Q: The target is a bacterial nucleoside 2-deoxyribosyltransferase, with this sequence: MTSDSTATRPTALREVFVGGPFLQLVDPKTGLMSESDRLKFHRLIEHFEQRGATVYNAHRREAWGAEFLTAAEATKRDYLEISRSDLFIAFPGVPASAGTHVEIGWASALRKPMVLMLEKEQKHTFLVTGLENQANVEFIWFADPTEIYAHLDTAVDRVLARSGERTTIG

The starting design is a 69-residue minibinder: HKMTPKQKKRSIELLQELIKLNSDLLLLNDDLHEARGKGSPQAKIRAIEAAIAKVQAQIAETEKQLAEN

Predicted complex (target, then binder):
Amino acid sequence: MTSDSTATRPTALREVFVGGPFLQLVDPKTGLMSESDRLKFHRLIEHFEQRGATVYNAHRREAWGAEFLTAAEATKRDYLEISRSDLFIAFPGVPASAGTHVEIGWASALRKPMVLMLEKEQKHTFLVTGLENQANVEFIWFADPTEIYAHLDTAVDRVLARSGERTTIG
Amino acid sequence: HKMTPKQKKRSIELLQELIKLNSDLLLLNDDLHEARGKGSPQAKIRAIEAAIAKVQAQIAETEKQLAEN
Repeated sequence: MTSDSTATRPTALREVFVGGPFLQLVDPKTGLMSESDRLKFHRLIEHFEQRGATVYNAHRREAWGAEFLTAAEATKRDYLEISRSDLFIAFPGVPASAGTHVEIGWASALRKPMVLMLEKEQKHTFLVTGLENQANVEFIWFADPTEIYAHLDTAVDRVLARSGERTTIG
Repeated sequence: HKMTPKQKKRSIELLQELIKLNSDLLLLNDDLHEARGKGSPQAKIRAIEAAIAKVQAQIAETEKQLAEN
């Protein structure tokens, strides 16, 4: 048992991975995500950064479409960033984002706390919705993306509380 | 050789079509799995299988156009 001279910090949430569709949101005319889609992800990133977390996000990392990484480098970085994160949060997407679905598979297999935002009134594969009983996941169903913020803190608290039975890190 | 702006736009459009088609295929495979598990009528199973084949053909055509771009 060592003394801790650091000021009080949020105890459970230091690193967050924010995922979601990317290429399907790019405007073919400009090669960039629309301003509204950029804002959607920016608000989510800010939500966690304002609470003291480091946020990993491919959209910001790759300049919203202006600076895509190679497939090999993106895969390496995404896997590493997910592996180190305390929370995985993502939009699986409609249409389904294949990259995001693979990342969900990684996060669930690594037993990460997950929050998944799903569009109401749209079909989602049972490979995502079926995780309800297989993984530490909370779903937020929305029609308008701004709706997620009414539920976000509660969903995050629930998945972190389930991980609160974690053993001391060895 | 770098792509022209017209080729880049077309490439993005084709890739976005593939994303949509692959999403459709994923959901049709879910439908097929469920129909078989429930013991649905063979006519329904065949209809889902026909829809899958149609999407697979559209994927193949879109991939061909992408390769030719």

Where do they meet?

A: The binder's first helix lies across a site running from target L23, Q24, V26, P28 and K29, past P95 and A96, to K123 through F126. All structures and outcomes here are computed predictions, untested by experiment. Each variant is made from, and compared with, the best design so far, called the reference.

Q: Rate binder mutation L26E: helps, hurts, or neutral?

A: It is predicted to hurt. Binder L26 rests against target T125, which glutamate only grazes. Trading a nonpolar contact for an unpartnered charge is the likely cost.

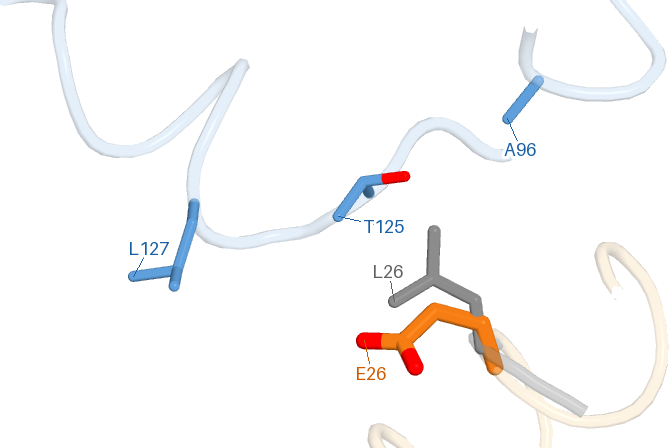
L26E near target A96, T125 and L127, with the old side chain gray, the new one orange and target residues blue. The close-ups each come from a single predicted structure, whose polar contacts are dashed; a bond that most other predictions lack is treated as absent in the text.

Q: Tell me what E13Y with L26I does to affinity.

A: It lowers predicted affinity sharply. In the reference, binder E13 touches target P28 and L26 touches target T125, but the variant has no reliable placement. Either the bulky ring or the branching near the backbone could be responsible.

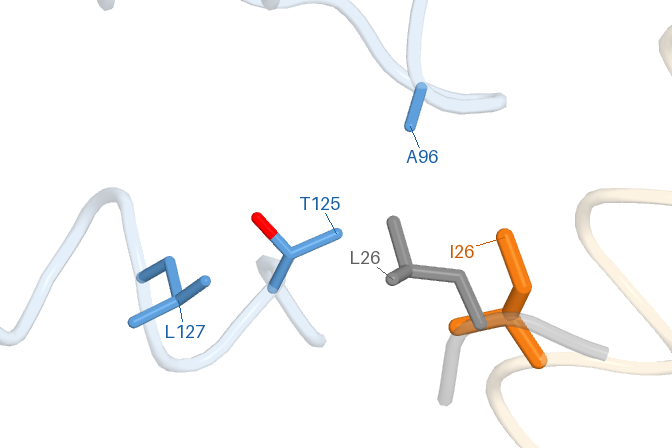
L26I beside target A96, T125 and L127.

Q: Is Q16F with L26Y a gain or a loss?

A: A large predicted loss, with no dependable bound arrangement. Binder Q16 hydrogen-bonds to the backbone of target L23 and V26, which phenylalanine's side chain cannot do. Tyrosine might also crowd target T125, and the effects cannot be separated.

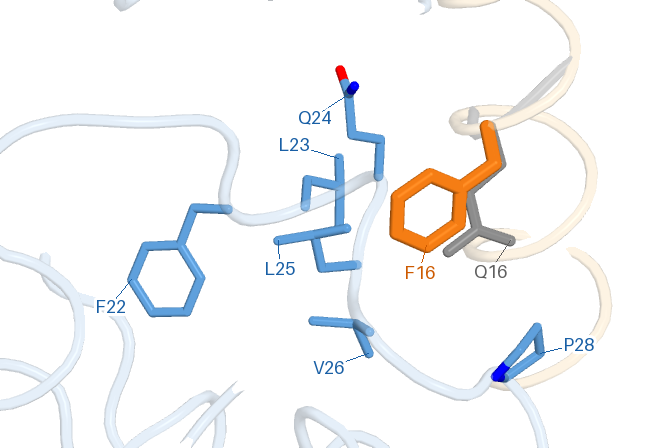
Q16F, overlaid on the reference pose, near target L23, Q24, V26 and P28.

Q: Suppose I introduce I19W. What happens to binding?

A: Predicted binding drops steeply. Binder I19 nestles among target L23, Q24 and P95, bridging two parts of the site. Tryptophan is probably too large for that space, and the variant has no convincing fit.

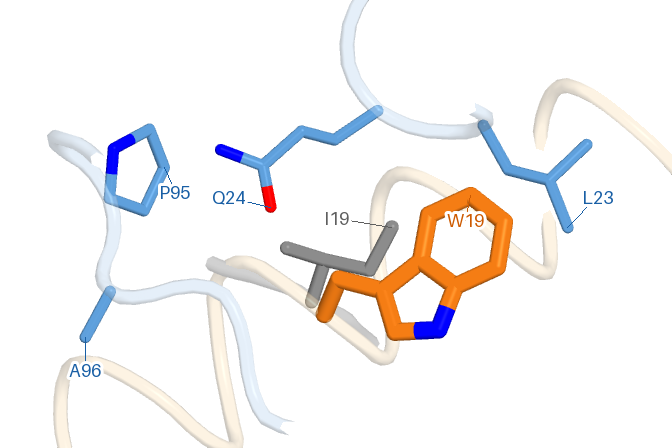
I19W among target L23, Q24, P95 and A96.

Q: Would D30S outcompete the reference?

A: No, it is expected to lose badly. Binder D30 lies against target T125 and F126, hydrogen-bonding to T125 and to the F126 backbone. Serine, shorter and uncharged, probably cannot sustain that arrangement, and the binder's position becomes uncertain.

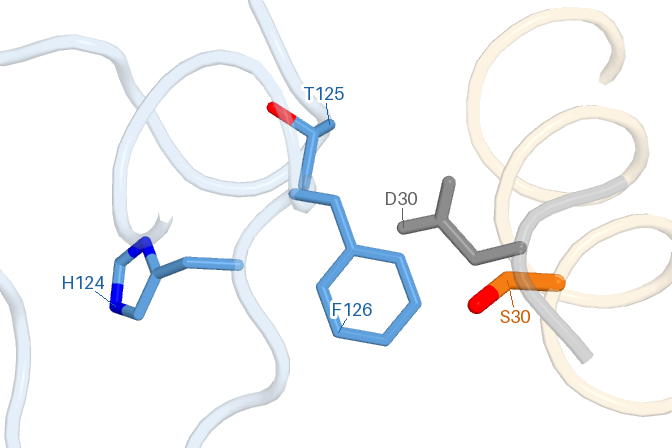
D30S beside target H124, T125 and F126.

Q: Would I12L disrupt binding?

A: Yes, modelled binding is weaker. Binder I12 sits against target V26 and P28. Leucine keeps both contacts and also reaches target L23, so the contacts do not explain the loss. Touching more residues need not improve a design.

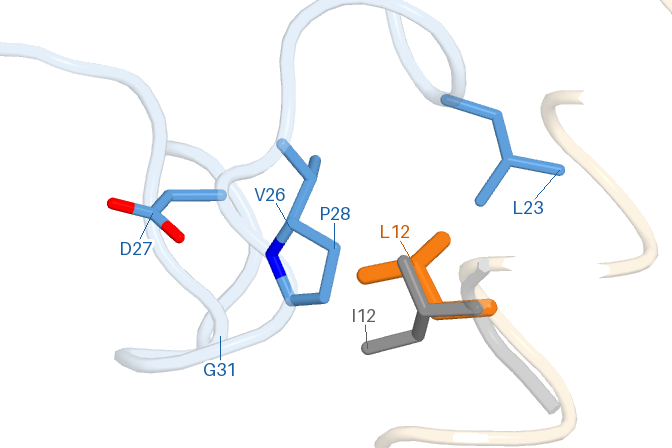
I12L near target L23, V26 and P28.

Q: Does Q16E help, hurt, or make no difference?

A: It hurts greatly in the prediction, leaving no trustworthy pose. Glutamate has nearly glutamine's shape but replaces a hydrogen-bond donor with a negative charge. That suggests binder Q16 needs its amide to engage the backbone of target L23 and V26.

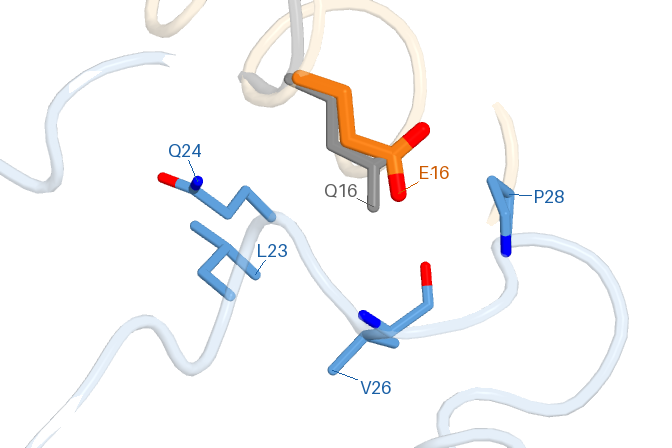
Q16E, overlaid on the reference pose, with target L23, Q24, V26 and P28.

Q: What does D30V do to affinity?

A: It lowers computed affinity by a wide margin, and no clear pose emerges. Valine cannot replace aspartate's hydrogen bonds to target T125 and the F126 backbone. Since serine also fails, the carboxylate itself seems important.

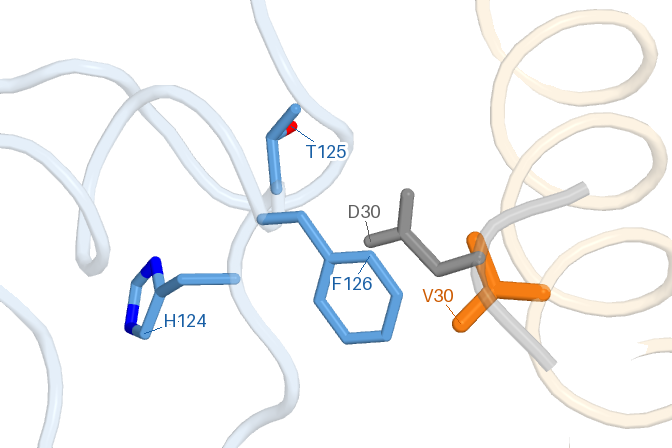
D30V next to target H124, T125 and F126.

Q: Would you call E13A a gain or a loss?

A: A heavy loss, as modelled. Binder E13 leans on target P28, and with alanine the binder cannot be placed with confidence. A longer side chain may be needed to cover the proline, though that contact hardly explains so large an effect.

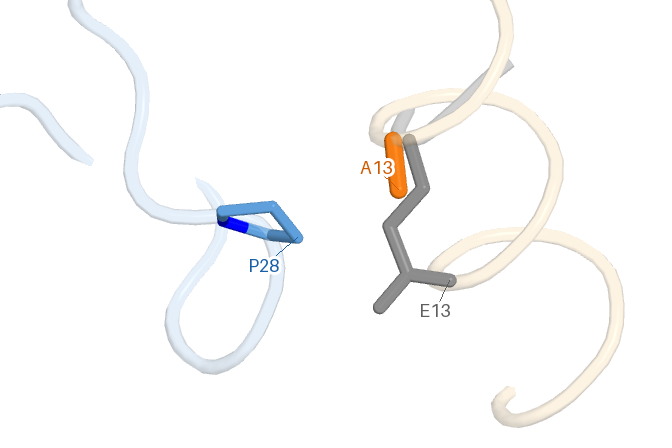
E13A opposite target P28.

Q: If I introduce L27F, what happens?

A: Binding is predicted to fall a long way. Binder L27 fits against target K123, H124 and T125, whereas the variant lacks a credible pose. A larger, rigid ring may not suit the contour of this loop.

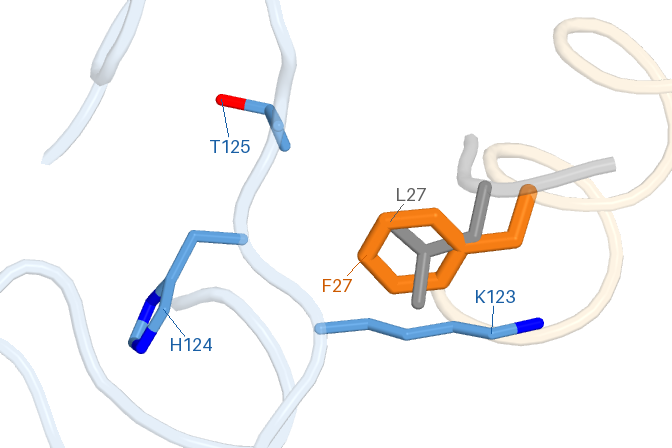
L27F alongside target K123, H124 and T125.

Q: Would I12P beat the reference?

A: No, it is predicted to trail far behind, with its placement unresolved. Proline lacks the backbone hydrogen that a helix relies on, so it probably distorts the stretch where binder I12 meets target V26 and P28.

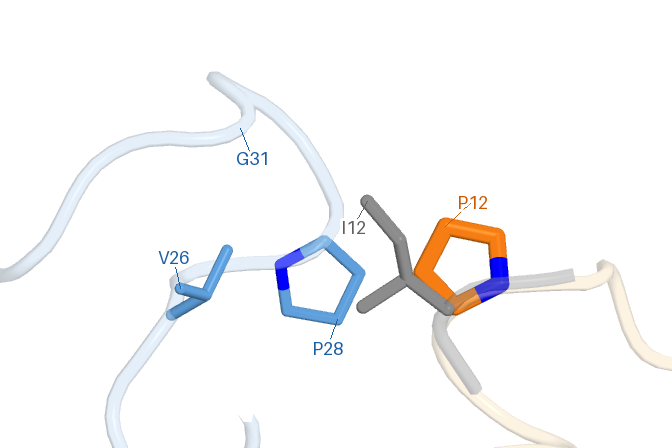
I12P, overlaid on the reference pose, near target V26, P28 and G31.

Q: Would K9E disrupt binding?

A: No, it enhances predicted binding. Binder K9 touches target P28 and K29, putting two positive charges close together. Glutamate keeps both contacts and adds a salt bridge to K29, plausibly turning repulsion into attraction. The K9E variant becomes the reference.

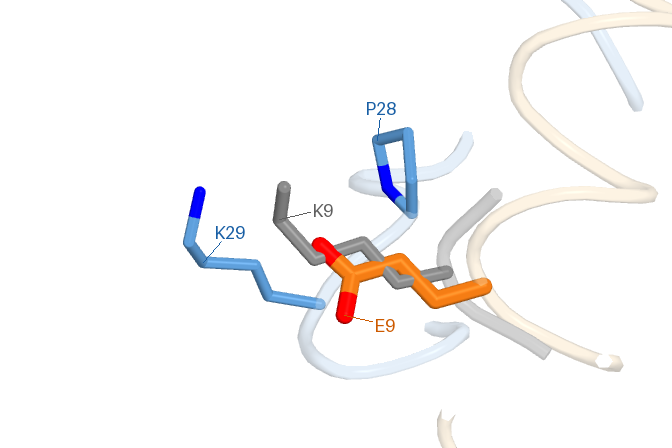
K9E beside target P28 and K29.

Q: How do you rate E13K with L26Q?

A: Neutral in the prediction, so neither is kept. Binder K13 still touches target P28, and Q26 still touches target T125. Length may matter more than charge at position 13, and uncharged glutamine may suit position 26 better than glutamate. However, the mutations could offset each other, and the reference now includes K9E.

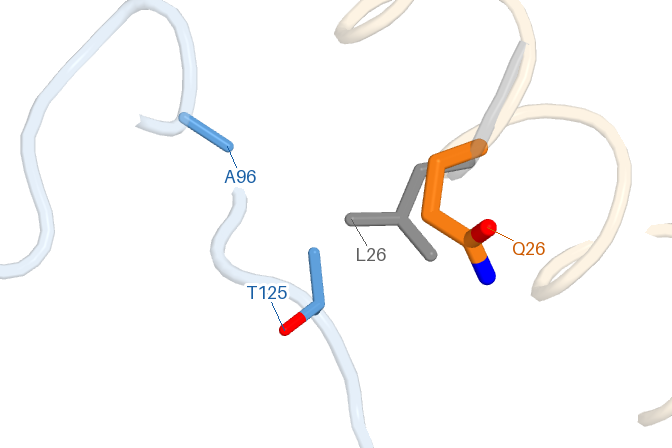
L26Q near target A96 and T125.

Q: Tell me what L15Q does to affinity.

A: It raises predicted affinity, and joins K9E in the reference. Both leucine and glutamine at binder position 15 lie against target L23. No new hydrogen bond to the target appears, so the contacts leave this gain unexplained.

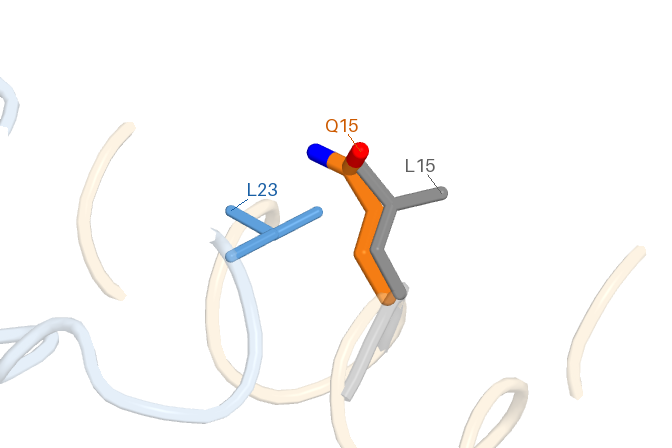
L15Q next to target L23.

Q: Is N22R with H33Y a gain or a loss?

A: A predicted gain, and both are carried forward. In the reference, binder H33 has no stable contact, though it touches target F126 in the starting design. Tyrosine settles against F126, a reasonable pairing of aromatic rings. Binder D30 also regains its contact and hydrogen bond with target T125, while binder L27 loses touch with T125. Neither asparagine nor arginine at position 22 holds a lasting contact. That points toward H33Y, but no variant isolates it.

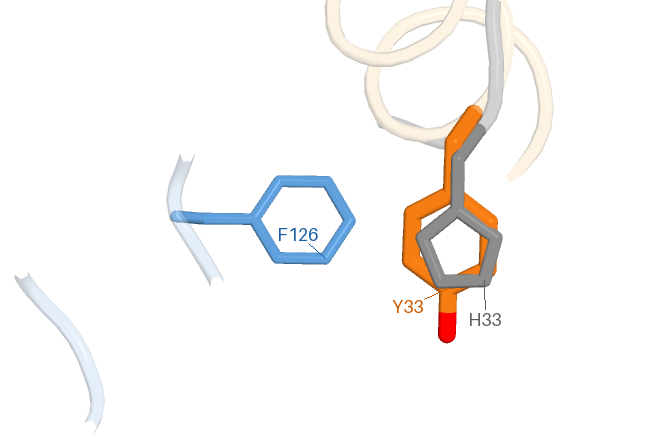
H33Y beside target F126.

Q: Suppose I add K44E and K64R. What happens to binding?

A: Modelled binding stays about the same, and the reference is unchanged. Both positions are on the binder's second helix and make no persistent target contact before or after, which probably explains why little changes.

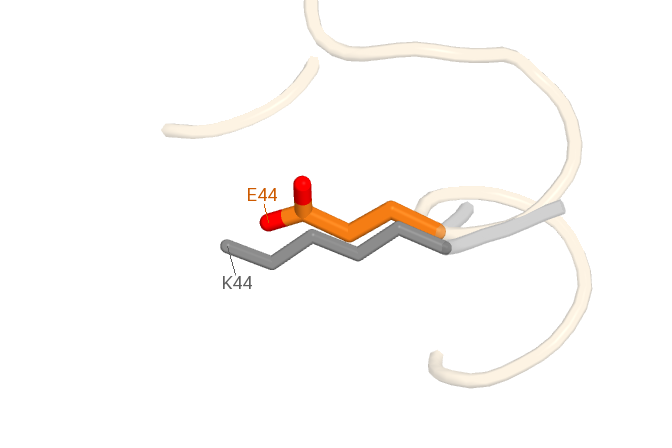
K44E, with no target residue close enough to be drawn.

Q: Which design is best overall?

A: The one carrying K9E, L15Q, N22R and H33Y. It is predicted to bind far better than the start, with a confidently modelled interface. Its sequence is: HKMTPKQKERSIELQQELIKLRSDLLLLNDDLYEARGKGSPQAKIRAIEAAIAKVQAQIAETEKQLAEN

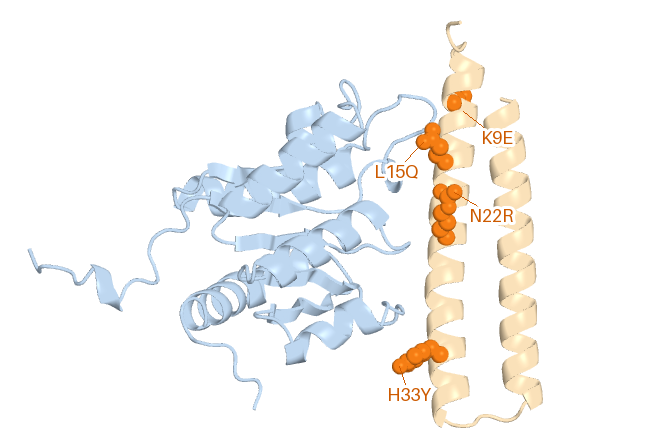
The final complex, with the target pale blue, the binder pale orange and the side chains changed by K9E, L15Q, N22R and H33Y as orange spheres.

Q: What does this target want from a binder?

A: The predictions favor one helical face combining polar anchors with moderately sized nonpolar side chains. The anchors are an amide at binder position 16, for the backbone of target L23 and V26, and aspartate at 30, for target T125 and F126. Around them, the predictions prefer isoleucine at 12 and 19 and leucine at 27, with leucine or perhaps glutamine at 26 and a long, flexible side chain at 13. Binder S23 hydrogen-bonds to the target A96 backbone and binder D31 pairs with target K123, though no variant tests either.

They also favor glutamine at 15, tyrosine at 33 together with arginine at 22, and glutamate at 9 near target K29, although that salt bridge is absent from the final model. They disfavor removing either anchor, large rings at 19 or 27, leucine or proline at 12, alanine at 13 and glutamate at 26.